# Designing a minibinder against endosialidase

The target is a bacterial endosialidase, possibly a single domain of it.

Target sequence: MATVKELLRAEEDGTLSFGDYTLASKTKLDNYEFEGDLYKVKTFSEITKLEKNGMFVYESVPGSAVENFKETEKGVSFQVSAPEDVQFTLELEPESEYEVLIDGESAGKMTTNLSGKLSVSIELNPDENASVNVVKC

Starting binder: QFVISFARKRYAFNRRYKRKGESDEERERKFLELARRVEEAIERGEVRNENDFNVALVEFITEQQ

All the structures and binding effects here come from computation, not from experiment.

1. L34→F and E59→R together rank far better, and this variant becomes the current lead. Binder position 34, in helix 2, makes no lasting target contact with either side chain. In helix 3, the glutamate paired with the target's K117, whereas the arginine forms a salt bridge with the target's own E59, despite lying near the positive K49. The binder's R15 and R16 also gain polar contacts with the target's D85 and Q87. Neither substitution can be credited alone.

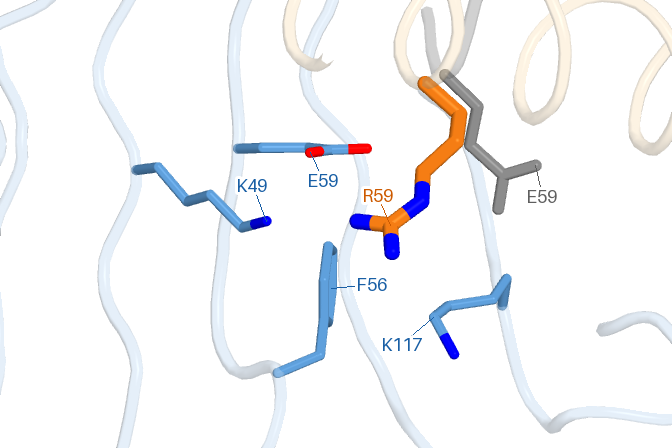
E59→R with the target's K49, F56, E59 and K117, showing the old side chain in gray, the new one in orange and target residues in blue. The close-ups each come from a single predicted structure, whose polar contacts are dashed; the text goes by what most predictions agree on, which may be fewer bonds.

2. N54→K makes predicted binding much weaker. The asparagine in helix 3 rests against the target's Q87, and with lysine the binder has no reliable placement. A long, positive side chain may be hard to accommodate there.

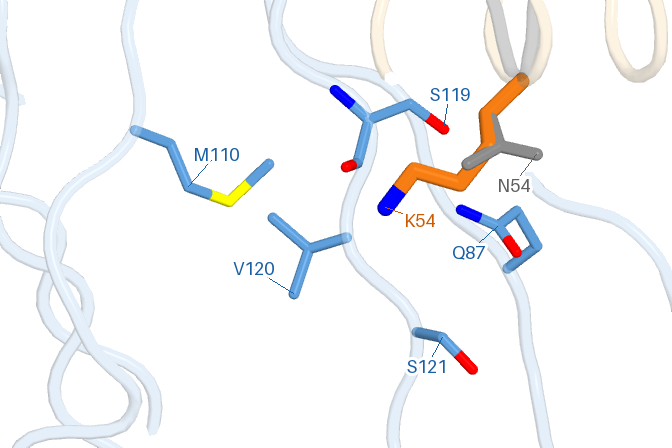
N54→K laid onto the lead's pose, with the target's Q87, S119 and S121.

3. V55→L with I61→F, both in helix 3, ranks far worse. The valine sits against the target's T89 and K117; leucine leaves T89 and reaches N113 and S119. Phenylalanine only grazes the target's V61, where isoleucine fitted closely. The hydrogen bond from the binder's D52 to the target's N113 also disappears. Extra bulk may disturb how the helix sits, though either substitution could be responsible.

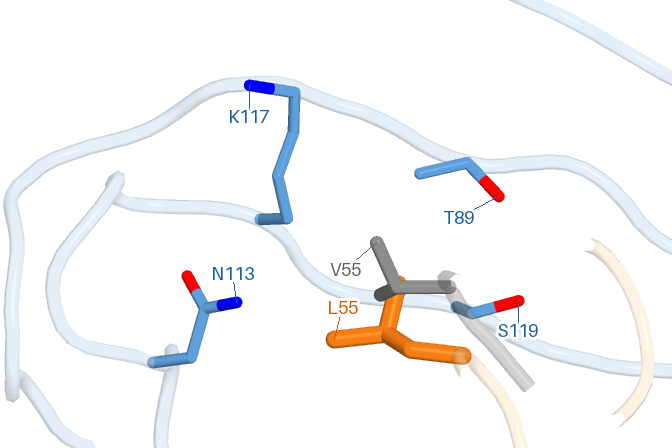
V55→L with the target's T89, N113, K117 and S119.

4. With R19→W, the design ranks worse. This loop arginine lies against the target's E46 and forms a salt bridge with it, while tryptophan finds no consistent partner. Giving up a matched charge for an unused ring probably explains the loss.

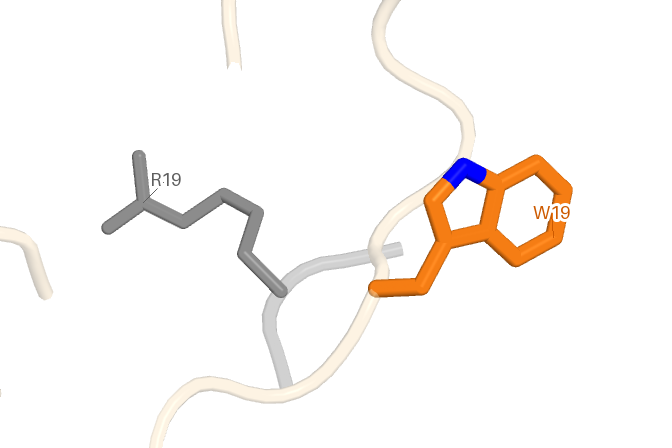
R19→W with the old binder laid onto the new pose and no target residue close enough to draw.

5. R16→W strengthens predicted binding and is carried into the current lead. The arginine in helix 1 touched the target's V61 and Q87 and hydrogen-bonded to Q87, S121 and the backbone of D85. Tryptophan gives up those bonds but spreads across V61, P62, D85, V86 and Q87. With its valines and proline, this patch seems to reward a broad nonpolar surface more than polar bonding.

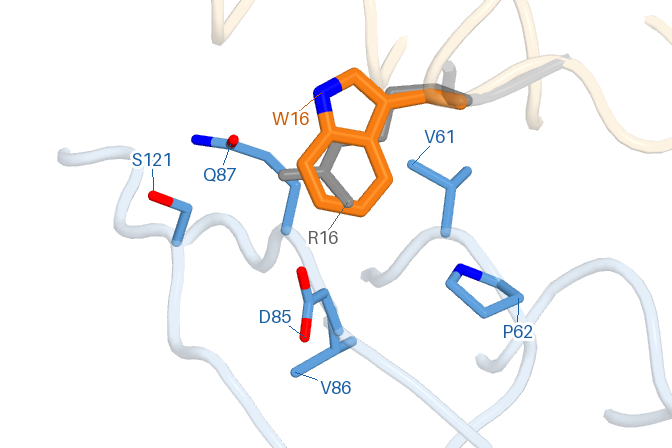
R16→W with the target's V61, P62, D85, V86, Q87 and S121.

6. Combining W16→D and V58→Q ranks far worse, leaving no dependable model of the complex. The ring at binder position 16 is gone, as is the helix 3 valine that nestled against the target's E59, V61 and Q87. Both substitutions put polar groups beside the target's V61, a plausible problem, but their effects cannot be separated.

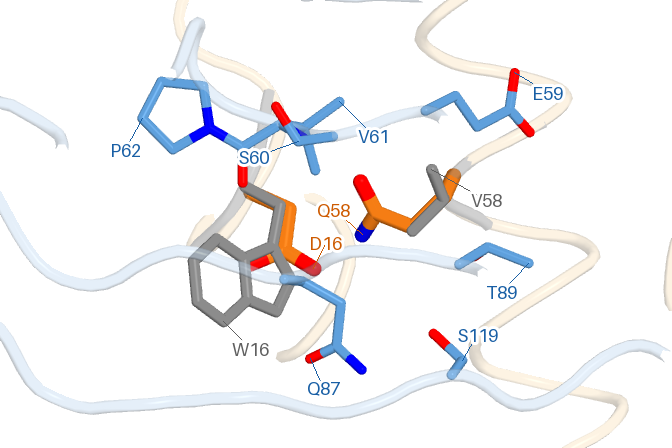
V58→Q and W16→D laid onto the lead's pose, with the target's E59, V61, P62 and Q87.

7. Predicted binding is weaker after T62→F. The threonine, late in helix 3, contacts the target's I47 and E59 and hydrogen-bonds to the latter. Phenylalanine touches both and extends to K42 and K49, but the binder's Q65 loses its backbone hydrogen bond to the target's K26. The ring may be large enough to displace the binder's tail.

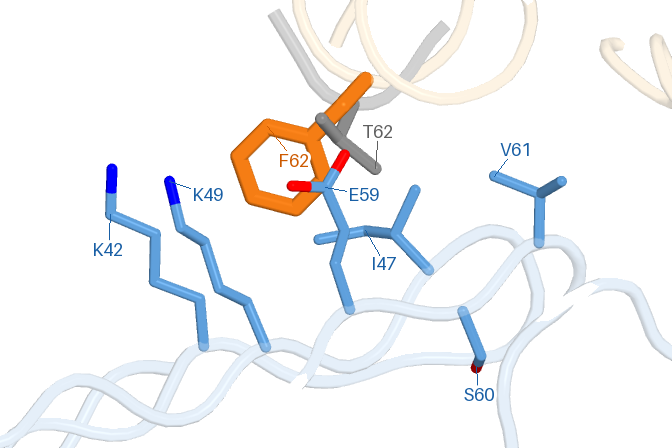
T62→F with the target's K42, I47, K49 and E59.

8. V55→A ranks far worse, and the binder's position becomes uncertain. Alanine is good for helices, but it probably cannot fill the space that valine occupies against the target's T89 and K117.

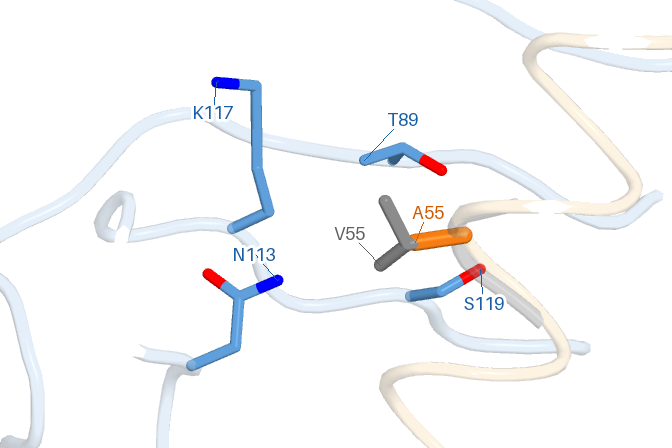
V55→A laid onto the lead's pose, with the target's T89, N113, K117 and S119.

9. The pair R48→A and D52→P sharply weakens predicted binding, and no trustworthy pose emerges. In the lead, the loop residue R48 pairs with the target's E95 and leans on L114, while D52 in helix 3 hydrogen-bonds to the target's N113. Neither replacement can make those polar interactions, and proline also constrains the backbone. Either could account for the drop.

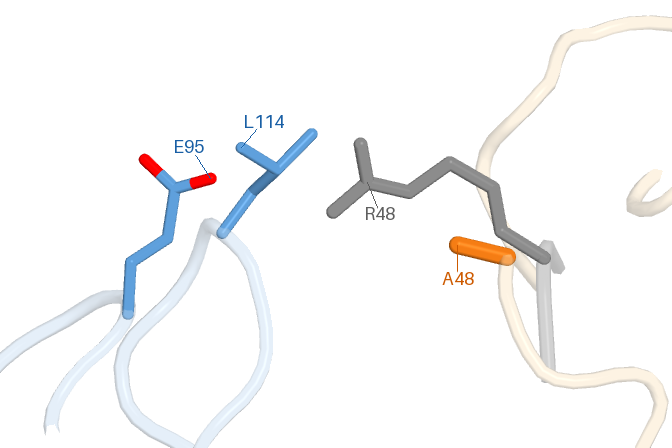
R48→A laid onto the lead's pose, with the target's E95 and L114.

10. D52→E also ranks far worse. Glutamate keeps the charge and still touches the target's N113, but the hydrogen bond is lost. So are the contacts of the binder's R48 with the target's L114 and of V55 with the target's T89. One extra methylene seems enough to spoil the local geometry.

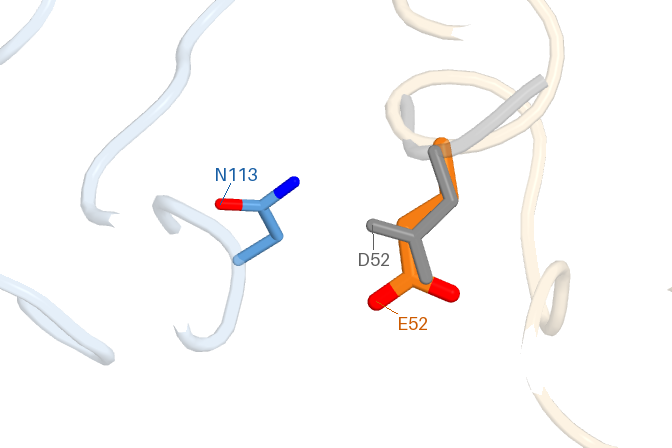
D52→E with the target's N113.

11. T62→V gives stronger predicted binding, and the current lead now includes it. Valine has nearly the shape of threonine, with a methyl replacing the hydroxyl. It keeps the contacts with the target's I47 and E59 while dropping the hydrogen bond. The binder's V58 now touches the target's S60, and R59 no longer sits close to the target's K49. Given the result with phenylalanine, this site appears to prefer something both nonpolar and compact.

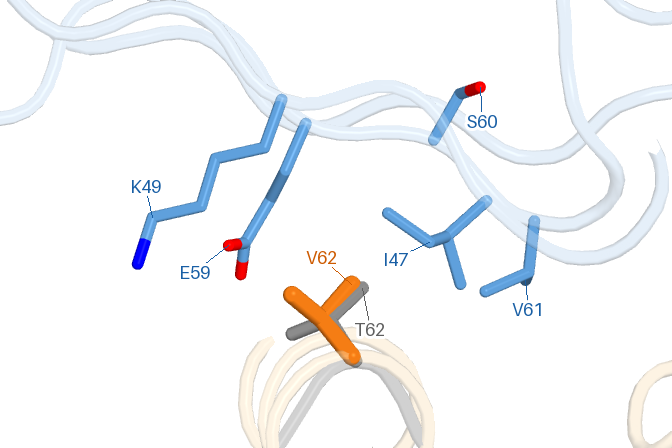
T62→V with the target's I47, K49, E59 and S60.

12. N51→Q ranks worse. Near the start of helix 3, the asparagine hydrogen-bonds to the target's backbone at K117 and S119 and rests on L118. Glutamine keeps the S119 bond and the L118 contact but misses K117, and the neighboring D52 loses its bond to the target's N113. Backbone partners have little freedom to move, which likely favors the shorter amide.

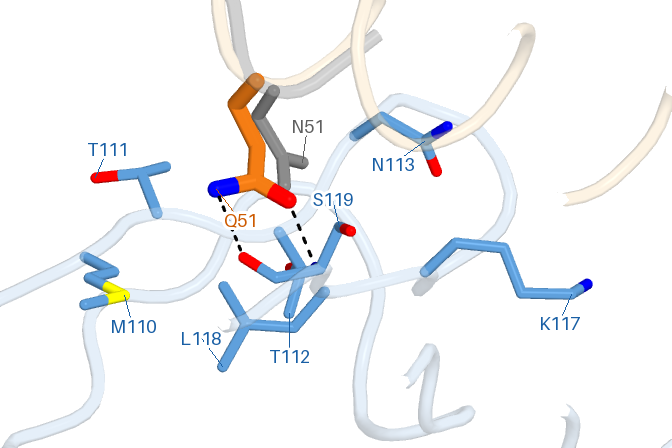
N51→Q with the target's N113, K117, L118 and S119.

13. K20→Y leaves the ranking about level, so the lead is unchanged. Lysine and tyrosine both just brush the target's E46, suggesting that this loop side chain contributes little.

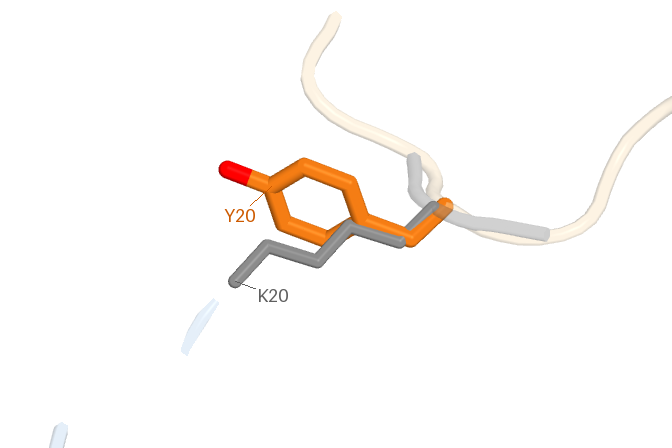
K20→Y, with no target residue close enough to draw.

14. Predicted binding hardly changes with N54→D, and it is not adopted. Aspartate lies against the target's Q87 as asparagine does. A negative charge of the same size is tolerated, so the earlier trouble with lysine could reflect its length, its positive charge or both.

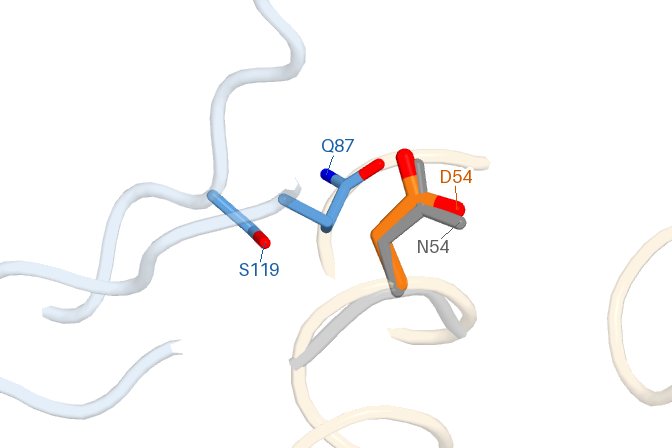
N54→D with the target's Q87 and S119.

15. K18→Y ranks about the same, and the lead keeps its lysine. The binder's loop trades a salt bridge with the target's E84 for tyrosine contact with the target's E46, to which the binder's K20 adds a backbone hydrogen bond. The gains and the loss may simply cancel.

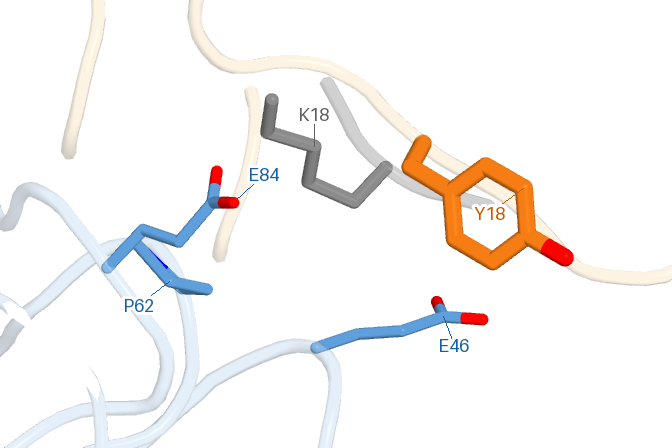
K18→Y with the target's E46, P62 and E84.

16. D52→N makes predicted binding far weaker, with no convincing arrangement of the complex. Asparagine matches aspartate in size and could in principle still bond to the target's N113, so that contact alone does not explain the result. Taken with the glutamate variant, it suggests that both negative charge and short reach matter.

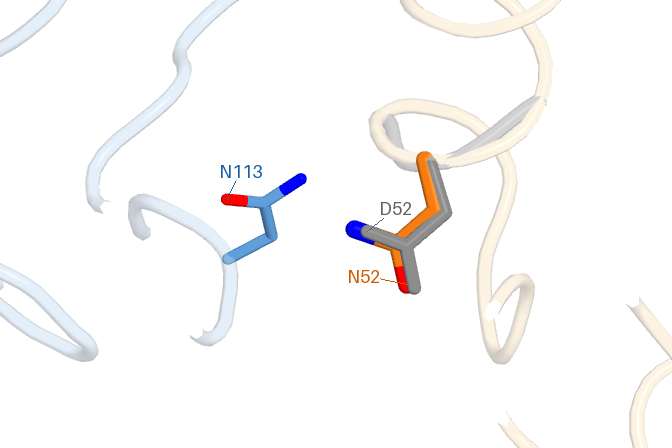
D52→N laid onto the lead's pose, with the target's N113.

17. Together, N54→S and V55→L rank worse. Serine makes only glancing contact with the target's Q87 and S119, and leucine again shifts from the target's T89 toward N113 and S119. As in the earlier leucine variant, the binder's D52 loses its bond to N113. The repetition points toward crowding by leucine, although it is never tested alone.

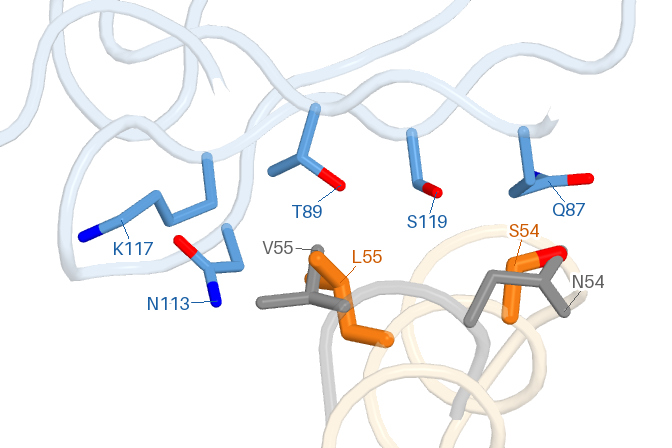
V55→L and N54→S with the target's Q87, T89, N113, K117 and S119.

18. V55→P ranks far worse, and the binder cannot be placed with any certainty. Proline lacks the backbone NH that a helix needs, so it may distort helix 3 as well as removing valine's fit against the target's T89 and K117.

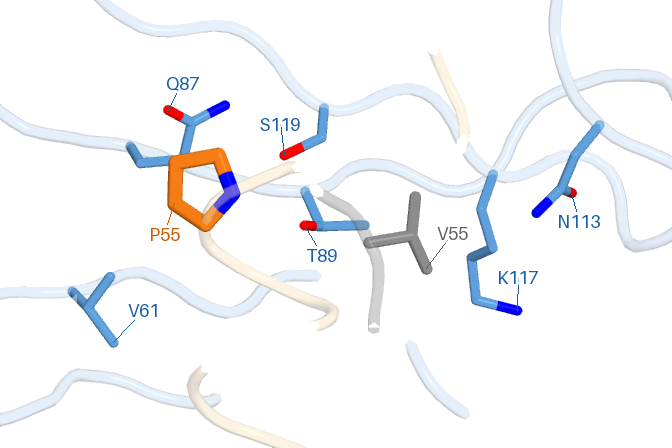
V55→P laid onto the lead's pose, with the target's T89, N113 and K117.

19. Y11→E with Q65→H has little effect on predicted binding, and neither is kept. Binder position 11, in helix 1, has no persistent target contact before or after. At the binder's tip, histidine reproduces glutamine's interactions, lying against the target's F44, E46 and I47, hydrogen-bonding to E46 and keeping the backbone bond to K26. The binder's R19 loses its salt bridge to the target's E46 without an evident net cost.

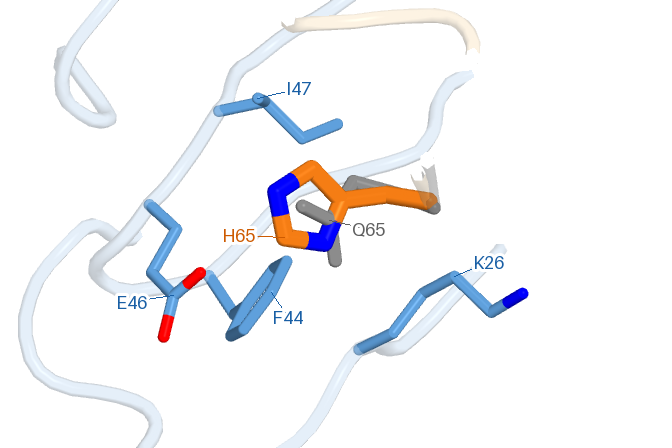
Q65→H with the target's K26, F44, E46 and I47.

The best design overall is variant 11, which carries L34→F, E59→R, R16→W and T62→V. It ranks far better than the starting binder, and its interface is predicted with confidence.

Final binder: QFVISFARKRYAFNRWYKRKGESDEERERKFLEFARRVEEAIERGEVRNENDFNVALVRFIVEQQ

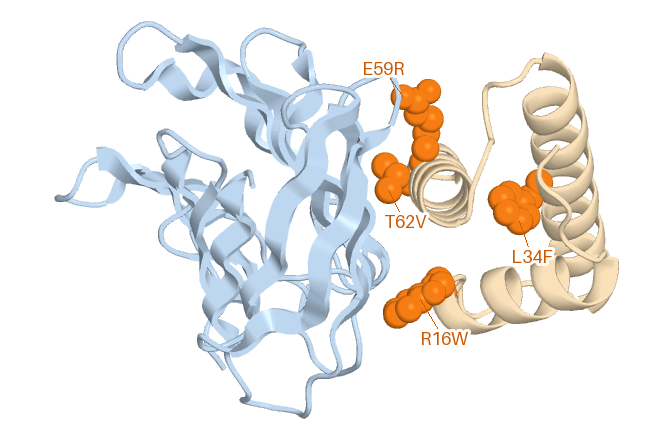
The final complex, with the target in pale blue, the binder in pale orange and side chains that differ from the start as orange spheres.

The predictions favor a binder that lays helix 3 against the target's strands using closely fitted side chains. At one end, the binder needs short polar residues: N51 for the target's backbone at K117 and S119, and D52 for N113. Position 54 accepts asparagine or aspartate against the target's Q87. Compact, branched nonpolar residues follow, with V55 against the target's T89 and K117, V58 and I61 against its V61, and V62 against its I47 and E59. The evidence for binder positions 58 and 61 comes only from paired substitutions.

Bulk pays off in helix 1, where W16 covers the target's V61, P62 and D85 to Q87. Around it, the binder's positive R15, K18 and R19 meet the target's acidic D85, E84 and E46, although positions 18, 20 and 65 tolerate the alternatives tried. F34 and R59 arrived with a large predicted gain, but neither holds a steady target contact in the final model, so their roles remain open.

The predictions argue against lengthening binder residues 51 or 52, neutralizing D52, placing lysine at 54, shrinking V55 or introducing proline there, and using a large ring at 19 or 62. On this target, a side chain that fits tends to rank better than one that merely touches more.